User: How does an antibody grip a surface where hydrophobic side chains sit among exposed backbone and charged groups? The target is a Cro/Cl family transcriptional regulator from Marinihelvus fidelis.

Target sequence: MALISAQGDAYVKEITLKEFLEENTQNAAAIALGVGQSAIAQMVSSNRDIRFVMDARGEVINAYELKPLGKQPARASQRAA

Starting Fv: VH: QVQLVQSGAEVKKPGSSVKVSCKASGGISSIPNISWVRQAPGQGLEWMGWINSVFGTTNYAQKFQGRVIITADESSNTAYMELNSLKSEDTAVYYCAKIRVLVSTKKKGGASGALDIWGQGTMVTVSS VL: DIVLTQTPLSLPVSLGDQASISCRSSQSLVDSDGNTQLHWYLQKPGQSPKLLIYKVSNRASGVPDRFSGSGSGTDFTLKISRVEAEDLGVYFCSQSVQFLRPTFGAGTKLELK

Here is the predicted structure of the unmutated complex.
């Protein structure tokens, strides 16, 4: 289920990678996250909790990964500087 | 509406380094995906690399591997491209650009990898 | 790498002319989703490139309908039905079927005779 909030002149929704892939392809997810398709497949097979933030036009405007509290599972990508 | 504003022109000597900034402003989005493209005088466009600020991952064109470092500072919505060991052939205008990803619906609204927002460009001149 | 070949490299016109620019790809630009990732940019003198058409035929916001794109597979065309002064500049085609390694054509300069 997506969150809807007013930020600027757009409503935003938050969905999981699995929810995103119900209506969109792994290639679309790869483009949105700026990674190769094999990384998307690995995220799915590893059950990683990736979230997409989308505006009302369907543009992905943000994304992030939720990690279990107090655990360090297999790394996502390298951290931003 | 997102705008990309780059740092000013630079004159550099061979063997030195340059770091160009690209600040995103306007709209509600951050800079999740920023590409860097350069254009030598009178020449075409050459993709250098990109950064994904969500995961901190980078991908560089093989030509620039080992000389380019692309970073991002999420708190200031600014991406940076650093090019080391400059040569006269690196004289060019350097652009940052953002991929538009329109993932609208189930059918013909599939994603596009087009670069739809471009910075104004930064001229870097490398001369002795 | 996917090579994009633009013809002509220079296209002299008079205002009001029709103009046609070709882009040919060394391989298919259809991605795994069936989208054709061929885009056109216009770079006016002294300016950064601006997206004109994405995925072959879709005009970007604010682009007049005198611009049209067509083509499939490896052969693509940008047409301007009636050239205006603001249309002068360099047109680049670009592919993002390999979006982690996009490439550009060499450009076509649209200029007055």
């Amino acid at each position: 289920m997506a969150l809807i909030s007013a930020q600027g002149d757009a409503y935003v929704k938050e969905i999981t990678l699995k929810e995103f892939l119900e209506e969109n392809t792994q290639n679309a997810a790869a483009i949105a996250l700026g990674v190769g398709q094999s990384a998307i497949a690995q995220m799915v097979s590893s059950n990683r909790d990736i979230r997409f933030v989308m505006d009302a036009r369907g543009e992905v405007i943000n994304a992030y990964e939720l990690k279990p509290l107090g655990k360090q599972p297999a790394r996502a990508s390298q951290r931003a500087a | 509406q997102v705008q990309l504003v780059q740092s000013g022109a630079e004159v550099k000597k061979p063997g030195s380094s340059v770091k160009v900034s690209c600040k995103a402003s306007g709209g509600i989005s951050s800079i999740p995906n920023i590409s860097w493209v350069r254009q030598a005088p009178g020449q075409g466009l050459e993709w250098m690399g990109w950064i994904n600020s969500v995961f901190g991952t980078t991908n560089y064109a093989q030509k620039f591997q080992g000389r380019v470092i692309i970073t991002a500072d999420e708190s200031s919505n600014t991406a940076y491209m650093e090019l080391n060991s400059l040569k006269s052939e690196d004289t060019a205008v350097y652009y940052c650009a953002k991929i538009r990803v329109l993932v609208s619906t189930k059918k013909k609204g599939g994603a596009s990898g087009a670069l739809d927002i471009w910075g104004q460009g930064t001229m870097v001149t490398v001369s002795s | 790498d996917i090579v994009l070949t633009q013809t002509p490299l220079s296209l002299p016109v008079s205002l009001g002319d029709q103009a046609s620019i070709s882009c040919r790809s060394s391989q298919s630009l259809v991605d795994s989703d069936g989208n054709t990732q061929l885009h056109w940019y216009l770079q006016k003198p002294g300016q950064s490139p601006k997206l004109l058409i994405y995925k072959v035929s879709n005009r970007a916001s604010g682009v007049p309908d005198r611009f049209s794109g067509s083509g499939s597979g490896t052969d693509f065309t940008l047409k301007i039905s009636r050239v205006e002064a603001e249309d002068l500049g360099v047109y680049f085609c670009s592919q993002s079927v390999q979006f982690l390694r996009p490439t550009f054509g060499a450009g076509t300069k649209l200029e007055l005779k």

Advisor: It has to cover the nonpolar patches while giving partners to the polar groups it buries. The site spans a helix and turn around target Ile31 and Gly34, and a loop and strand from Arg57 to Tyr64. Nothing here is measured in a lab: the structures are predicted, and each effect is called from how a model rates the interface.

Numbering is sequential along each chain. Binder residues are marked heavy or light, and the rest are the target's. Each mutant is built on and compared with the incumbent, the best design so far.

User: Is binding enhanced by heavy P32L?

Advisor: Yes, it is predicted to be, and this mutant becomes the incumbent. The proline in CDR-H1 only grazes Ile61, and the leucine has no consistent contact, so direct packing does not explain the gain. Removing the ring may free the loop's backbone. Elsewhere, heavy Arg100 settles against Glu59, while heavy Ala111 leaves Ile31.

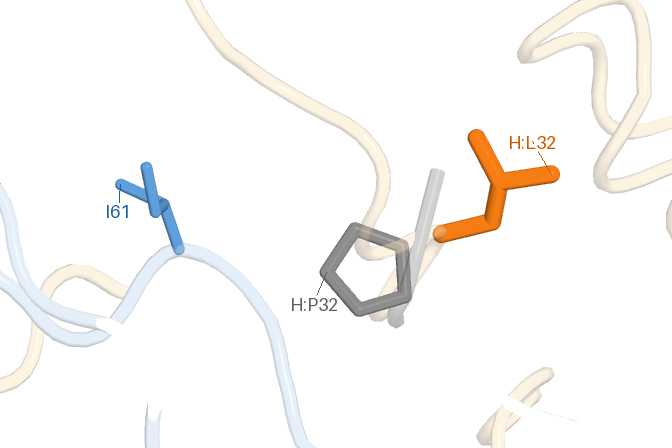
Heavy P32L beside target Ile61, with the old side chain gray, the new one orange and target residues blue. These views use one predicted model apiece and draw its polar contacts as dashes; the discussion ignores those that don't recur across predictions.

User: Evaluate heavy I31L and S112V with light D33P.

Advisor: Predicted affinity falls sharply, and the model cannot place the antibody reliably. In the incumbent, heavy Ile31 and Ser112 hardly engage the target, whereas light Asp33 hydrogen-bonds to Thr25 and Asn27. Proline's side chain cannot make those bonds, so it is the likeliest cause, though it is not tested alone.

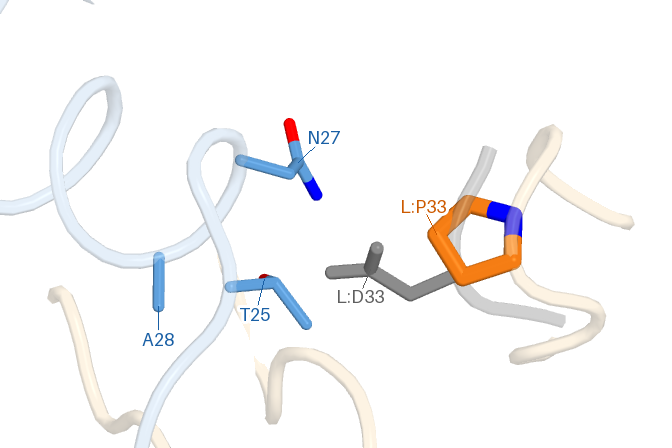
Light D33P laid onto the earlier design's pose, with target Thr25, Asn27 and Ala28.

User: What would you expect heavy F55L and I99T to do to binding?

Advisor: Probably weaken it. Heavy Phe55 in CDR-H2 spans a hydrophobic patch of Leu33, Val35, Met43 and Ile50, and leucine keeps only Met43. Heavy Thr99 also gives up the isoleucine's faint touch on Ile31. Poorer coverage of the patch is a plausible explanation, although both substitutions may contribute.

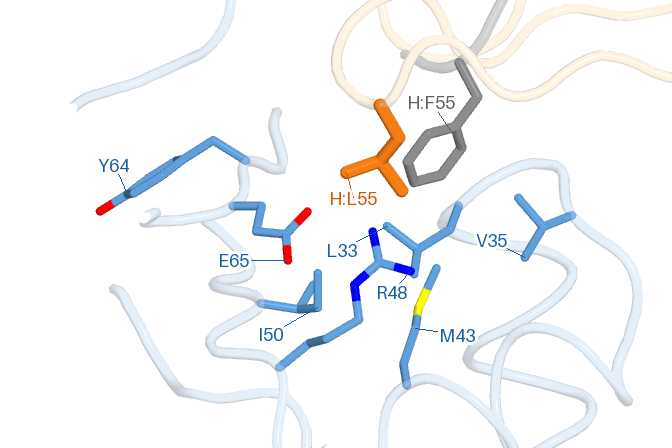
Heavy F55L among target residues including Leu33, Val35, Met43 and Ile50.

User: Do heavy I31V and S104G enhance binding?

Advisor: No, predicted binding is essentially unaltered. Neither isoleucine nor valine at heavy 31 holds a contact. Heavy Ser104 skims Glu23 and Asn24, and glycine still skims Asn24, so little is given up.

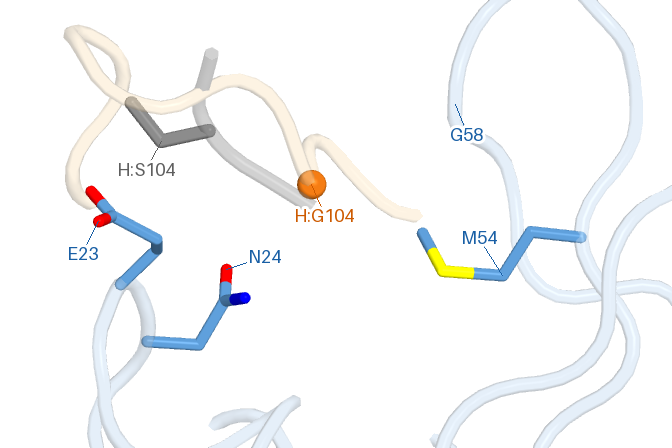
Heavy S104G with target Glu23, Asn24, Met54 and Gly58.

User: Evaluate the effect of light F99L on affinity.

Advisor: There is no discernible effect in the prediction. Light Phe99 in CDR-L3 lies against Ala30, Ile31 and Gly34, while leucine retains only Ile31. The ring's wider footprint seems dispensable.

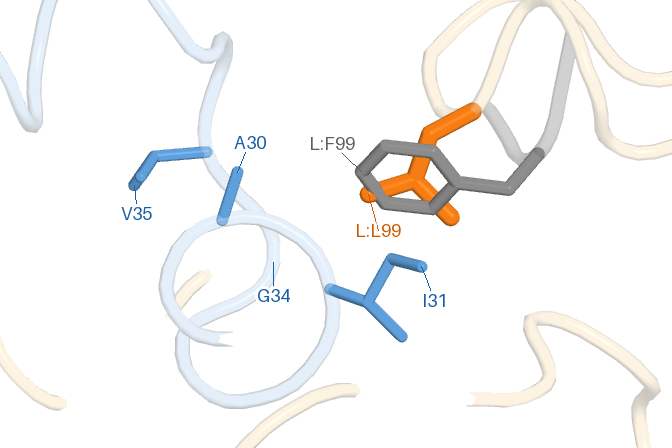
Light F99L with target Ala30, Ile31, Gly34 and Val35.

User: What should light S32K and L100R do to binding?

Advisor: Probably weaken it. Lysine at light 32 brushes Asn27 and Gln37 as serine does, and arginine at light 100 loses the leucine's slight contact with Gly34. These small changes hardly explain the result, but two positive charges without acidic partners may be costly beside the interface.

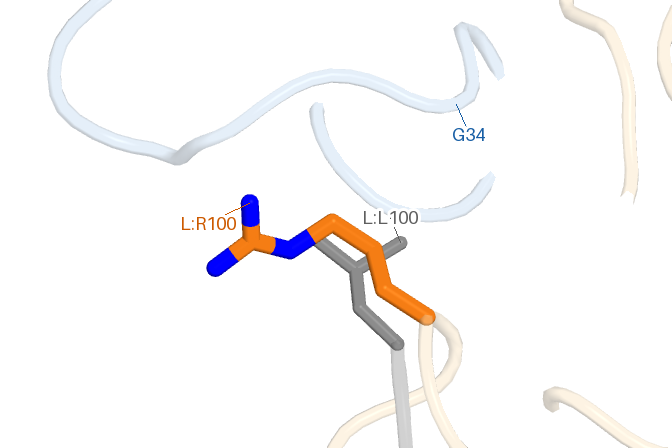
Light L100R near target Gly34.

User: Is binding enhanced by heavy I31D?

Advisor: No, the model has it diminished. Aspartate just reaches Asn62, where isoleucine has no regular partner, and the antibody shifts. Heavy Ile28 loses Ile61, heavy Val54 loses Ala63, and heavy Asn33 loses its hydrogen bond to the Ala32 backbone. Since valine is tolerated here, the charge or loss of hydrophobicity may unsettle CDR-H1.

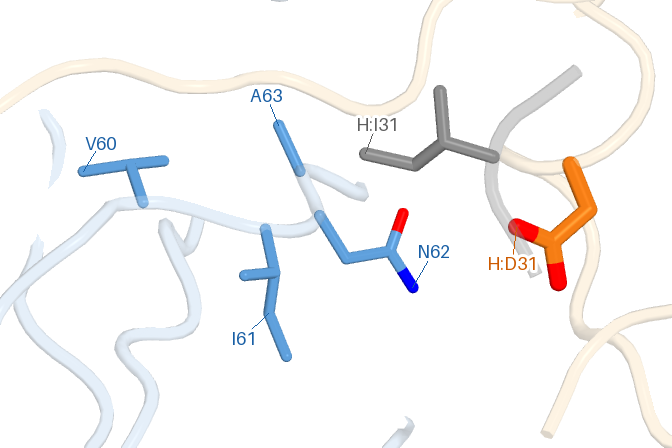
Heavy I31D with target Val60, Ile61, Asn62 and Ala63.

User: Evaluate heavy A111V with light L29V and Q98N.

Advisor: Predicted affinity increases, and all three substitutions pass into the new incumbent. Heavy Ala111 in CDR-H3 rests on Ala28, and the larger valine reaches Ile31 too. Neither light position engages the target before or after. Elsewhere, heavy Asn52 gains a hydrogen bond to the Gly34 backbone and heavy Leu102 meets Arg57. Better coverage of the helix is a reasonable inference, but the valine's share is not isolated.

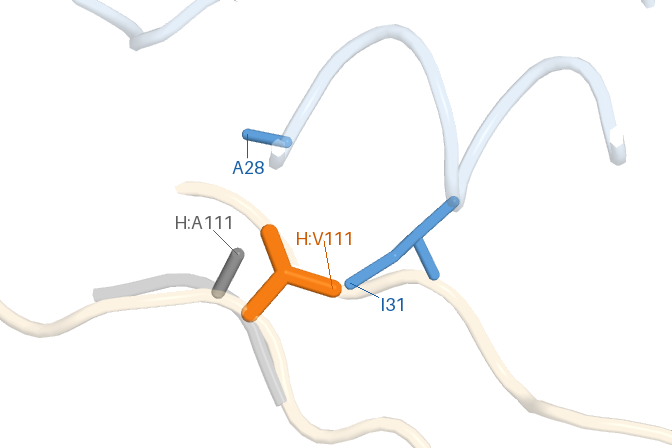
Heavy A111V with target Ala28 and Ile31.

User: What would you expect from heavy S29F?

Advisor: Probably no change in binding. The serine grazes Ile61, and the ring finds no lasting partner. The antibody repositions, with neighbouring CDR-H1 residues gaining contacts while heavy Asn52 loses its bond to Gly34 and heavy Val101 leaves Ile31. These changes may cancel.

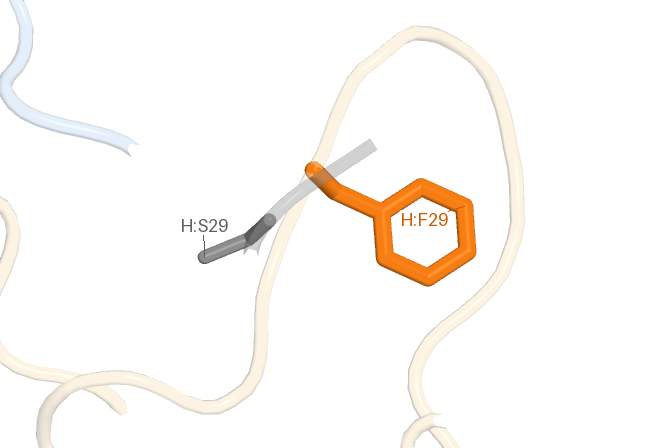
Heavy S29F, with the old binder laid onto the new pose and no target residue close enough to draw.

User: Do light N98R and F99Y enhance binding?

Advisor: No, modelled binding is essentially unaltered. Light 98 stays out of contact. Tyrosine at light 99 gives up Ala30, Ile31 and Gly34 and merely brushes Gly36. In the shifted complex, heavy Asn52 bonds to the backbone of Ala32 instead of Leu33 and Gly34. Again, the packing of light Phe99 appears replaceable.

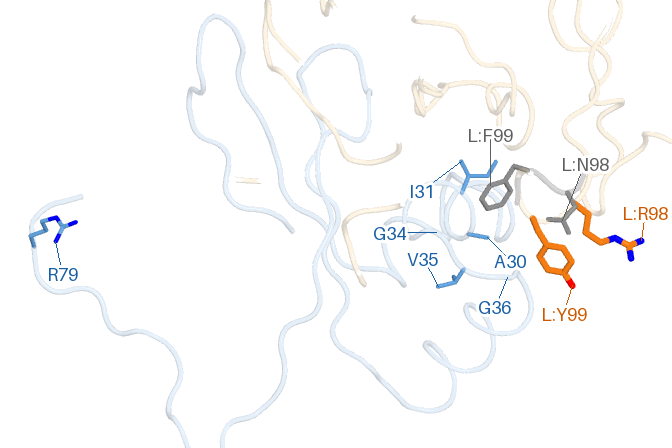
Light F99Y and N98R with target residues including Ala30, Ile31, Gly34 and Gly36.

User: Evaluate heavy F55V and L102W with light L100F.

Advisor: Computed affinity decreases greatly. Heavy Phe55 sits against Val35 and Met43, whereas valine only skims Leu33 and Val35. Heavy Trp102 contacts Arg57, Gly58 and Glu59 just as leucine does, and light Phe100 presses closer to Gly34 and Val35 as the antibody shifts. Shrinking heavy 55 again accompanies a loss, though the two new rings could also be responsible.

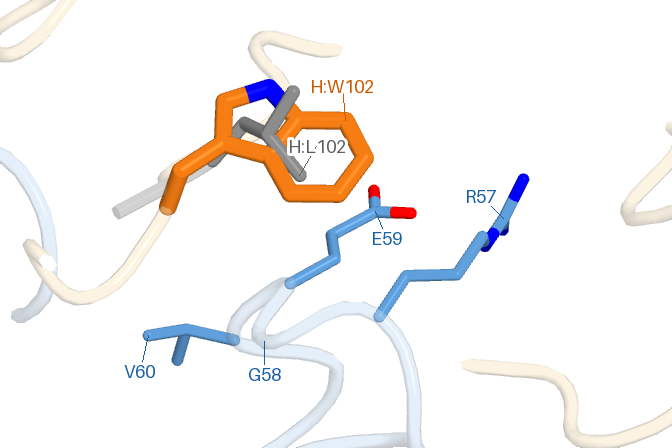
Heavy L102W with target Arg57, Gly58, Glu59 and Val60.

User: What would heavy I28V do to binding, if anything?

Advisor: Probably nothing. Both side chains touch Ile61 only lightly, so the extra carbon seems to add little. Heavy Leu102 loses Arg57 at no evident cost.

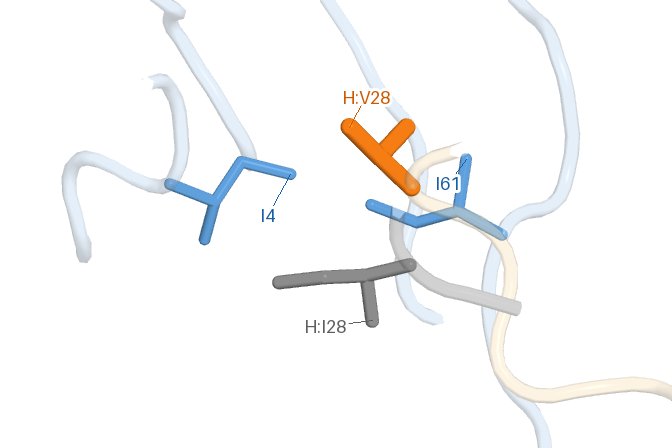
Heavy I28V with target Ile4 and Ile61.

User: Is binding enhanced by heavy N33L and V54F with light D31L?

Advisor: No, it is predicted to be greatly diminished, and no dependable complex emerges. In the incumbent, heavy Asn33 lies loosely along Ile31 to Gly34, heavy Val54 rests on Ala63, and light Asp31 hydrogen-bonds to Asn27. The leucines remove polar groups and the ring may crowd the strand, but these effects cannot be separated.

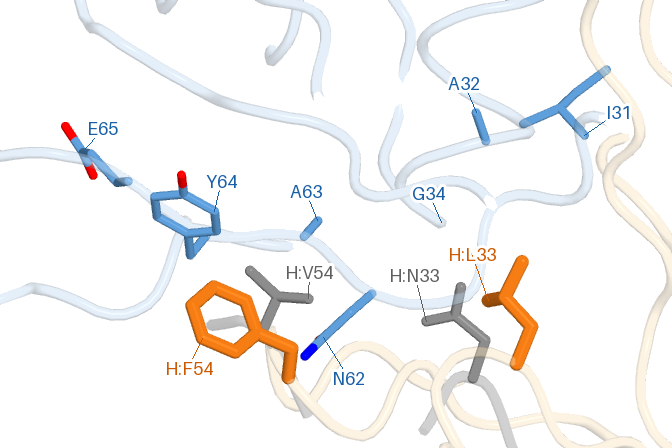
Heavy V54F and N33L with target residues including Ile31, Ala32, Gly34 and Ala63.

User: Evaluate light D31G.

Advisor: Predicted affinity decreases. The aspartate's hydrogen bond to Asn27 disappears, and glycine offers no contact in return. As this substitution comes alone, it suggests that the carboxylate matters, although glycine may also loosen CDR-L1.

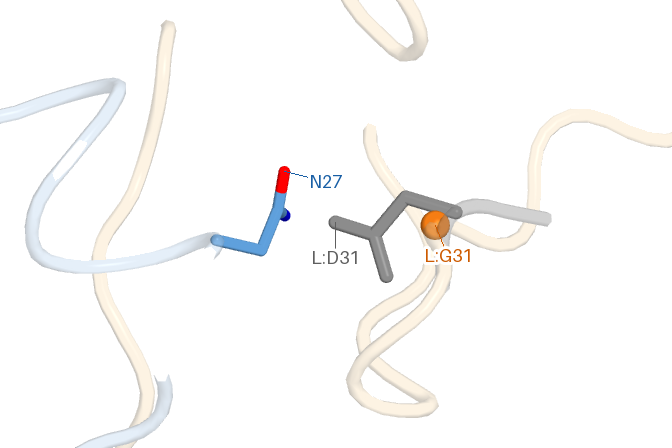
Light D31G beside target Asn27.

User: What would you expect from heavy R100G with light N98Q?

Advisor: Probably no change in binding. Heavy Arg100 forms a salt bridge with Glu59 but also sits near the positive Arg57. Glycine removes both attraction and repulsion, which may balance out. Light 98 remains uninvolved.

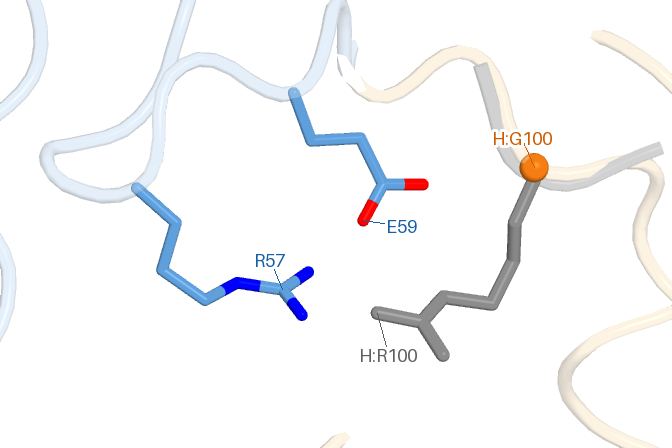
Heavy R100G with target Arg57 and Glu59.

User: Do heavy S29F, N33G and N52D enhance binding?

Advisor: No, the prediction is for much weaker binding, with the antibody displaced. Heavy Asn52 hydrogen-bonds to the backbone of Leu33 and Gly34, while aspartate makes only glancing contact. A carboxylate cannot donate to backbone carbonyls as an amide can, which may explain the loss. Heavy Gly33 also drops the asparagine's loose contacts. S29F, neutral alone, is the least likely cause.

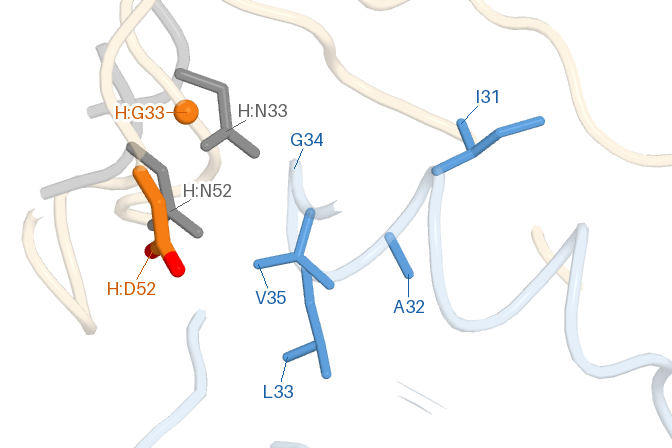
Heavy N52D and N33G with target Ile31 through Val35.

User: Evaluate heavy V54N, V101I and L102V.

Advisor: Modelled affinity decreases. Heavy Asn54 trades packing against Ala63 for a hydrogen bond to its backbone. Heavy Ile101 keeps Ala32 and the backbone pairing with Val60 but loses Ile31. Heavy Val102 retains Glu59 while losing Arg57 and Gly58, and the salt bridge from heavy Arg100 goes. The new bond apparently cannot repay the reduced packing.

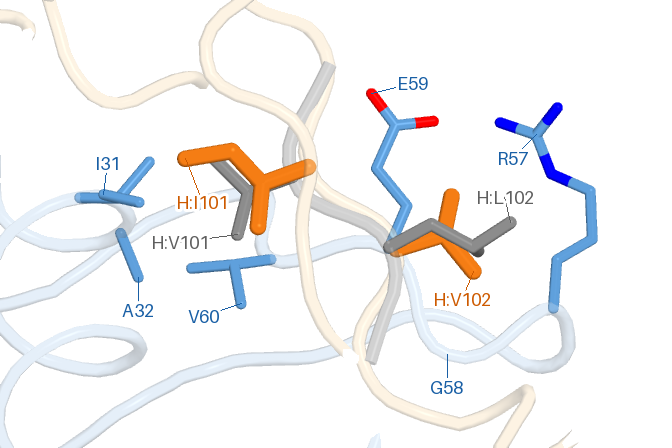
Heavy V101I and L102V with target Ile31, Ala32 and Arg57 through Val60.

User: What would you expect heavy G113N and A114P to do to binding?

Advisor: Probably strengthen it greatly, and this mutant becomes the incumbent. Neither original residue holds a contact. Heavy Asn113 now lies against Ile31, while heavy Pro114 stays clear of the target. The antibody shifts, heavy Asn52 moves its backbone bonding to Ala32, and both it and heavy Val54 meet Leu33. The contacts alone hardly explain so large a gain. Replacing glycine and adding proline may stiffen CDR-H3 in a favorable shape, but neither substitution is tested separately.

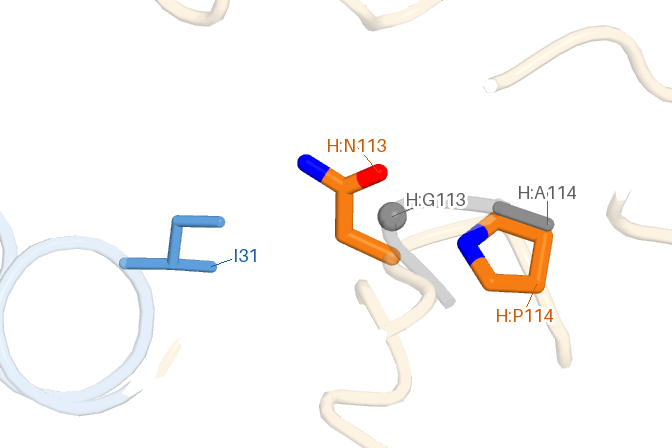
Heavy G113N and A114P near target Ile31, with the old binder laid onto the new pose.

User: Which design is best overall?

Advisor: That last mutant, which carries heavy P32L, A111V, G113N and A114P with light L29V and Q98N. Its interface is confidently modelled, and its predicted binding is far better than the starting antibody's.

Final Fv: VH: QVQLVQSGAEVKKPGSSVKVSCKASGGISSILNISWVRQAPGQGLEWMGWINSVFGTTNYAQKFQGRVIITADESSNTAYMELNSLKSEDTAVYYCAKIRVLVSTKKKGGVSNPLDIWGQGTMVTVSS VL: DIVLTQTPLSLPVSLGDQASISCRSSQSVVDSDGNTQLHWYLQKPGQSPKLLIYKVSNRASGVPDRFSGSGSGTDFTLKISRVEAEDLGVYFCSQSVNFLRPTFGAGTKLELK

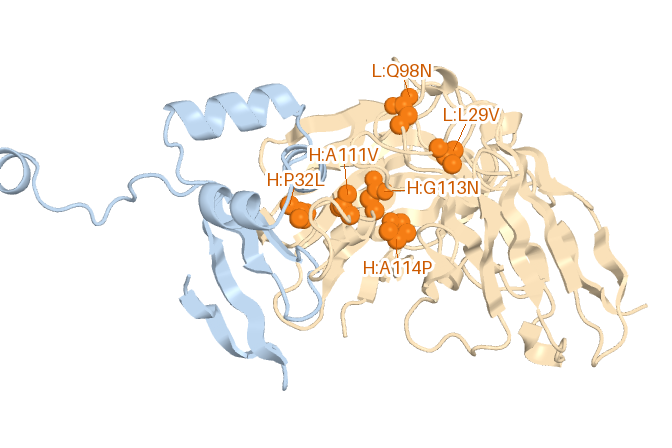
The final complex, with the target pale blue, the binder pale orange and side chains that differ from the start as orange spheres.

User: What does this target want from a binder?

Advisor: The predictions favor a CDR-H3 that bridges the helix and the loop. Heavy Val101, Val111 and Asn113 gather around Ile31, heavy Leu102 covers Arg57 to Glu59, and heavy Val101 and Val103 pair with the backbone of Val60 and Gly58. Heavy Lys98 supplies a salt bridge to Glu59, though its importance is untested. The best design also has leucine at heavy 32 and the Asn113 and Pro114 pair, which may act through loop shape.

In CDR-H2, the predictions favor a large hydrophobic residue at heavy 55 for Val35 and Met43, a compact one at heavy 54, and a neutral hydrogen-bond donor at heavy 52. In CDR-L1, they favor aspartates at light 31 and 33 facing Asn27 and Thr25. Light Asp31 has the clearest support, since the others change only in combinations.

Heavy 28, 29, 100 and 104 and light 98 and 99 tolerate the replacements tried. The predictions argue against aspartate at heavy 31, adding positive charges at light 32 and 100 together, shrinking heavy 55, and removing the polar groups that meet Asn27 or the backbone around Leu33.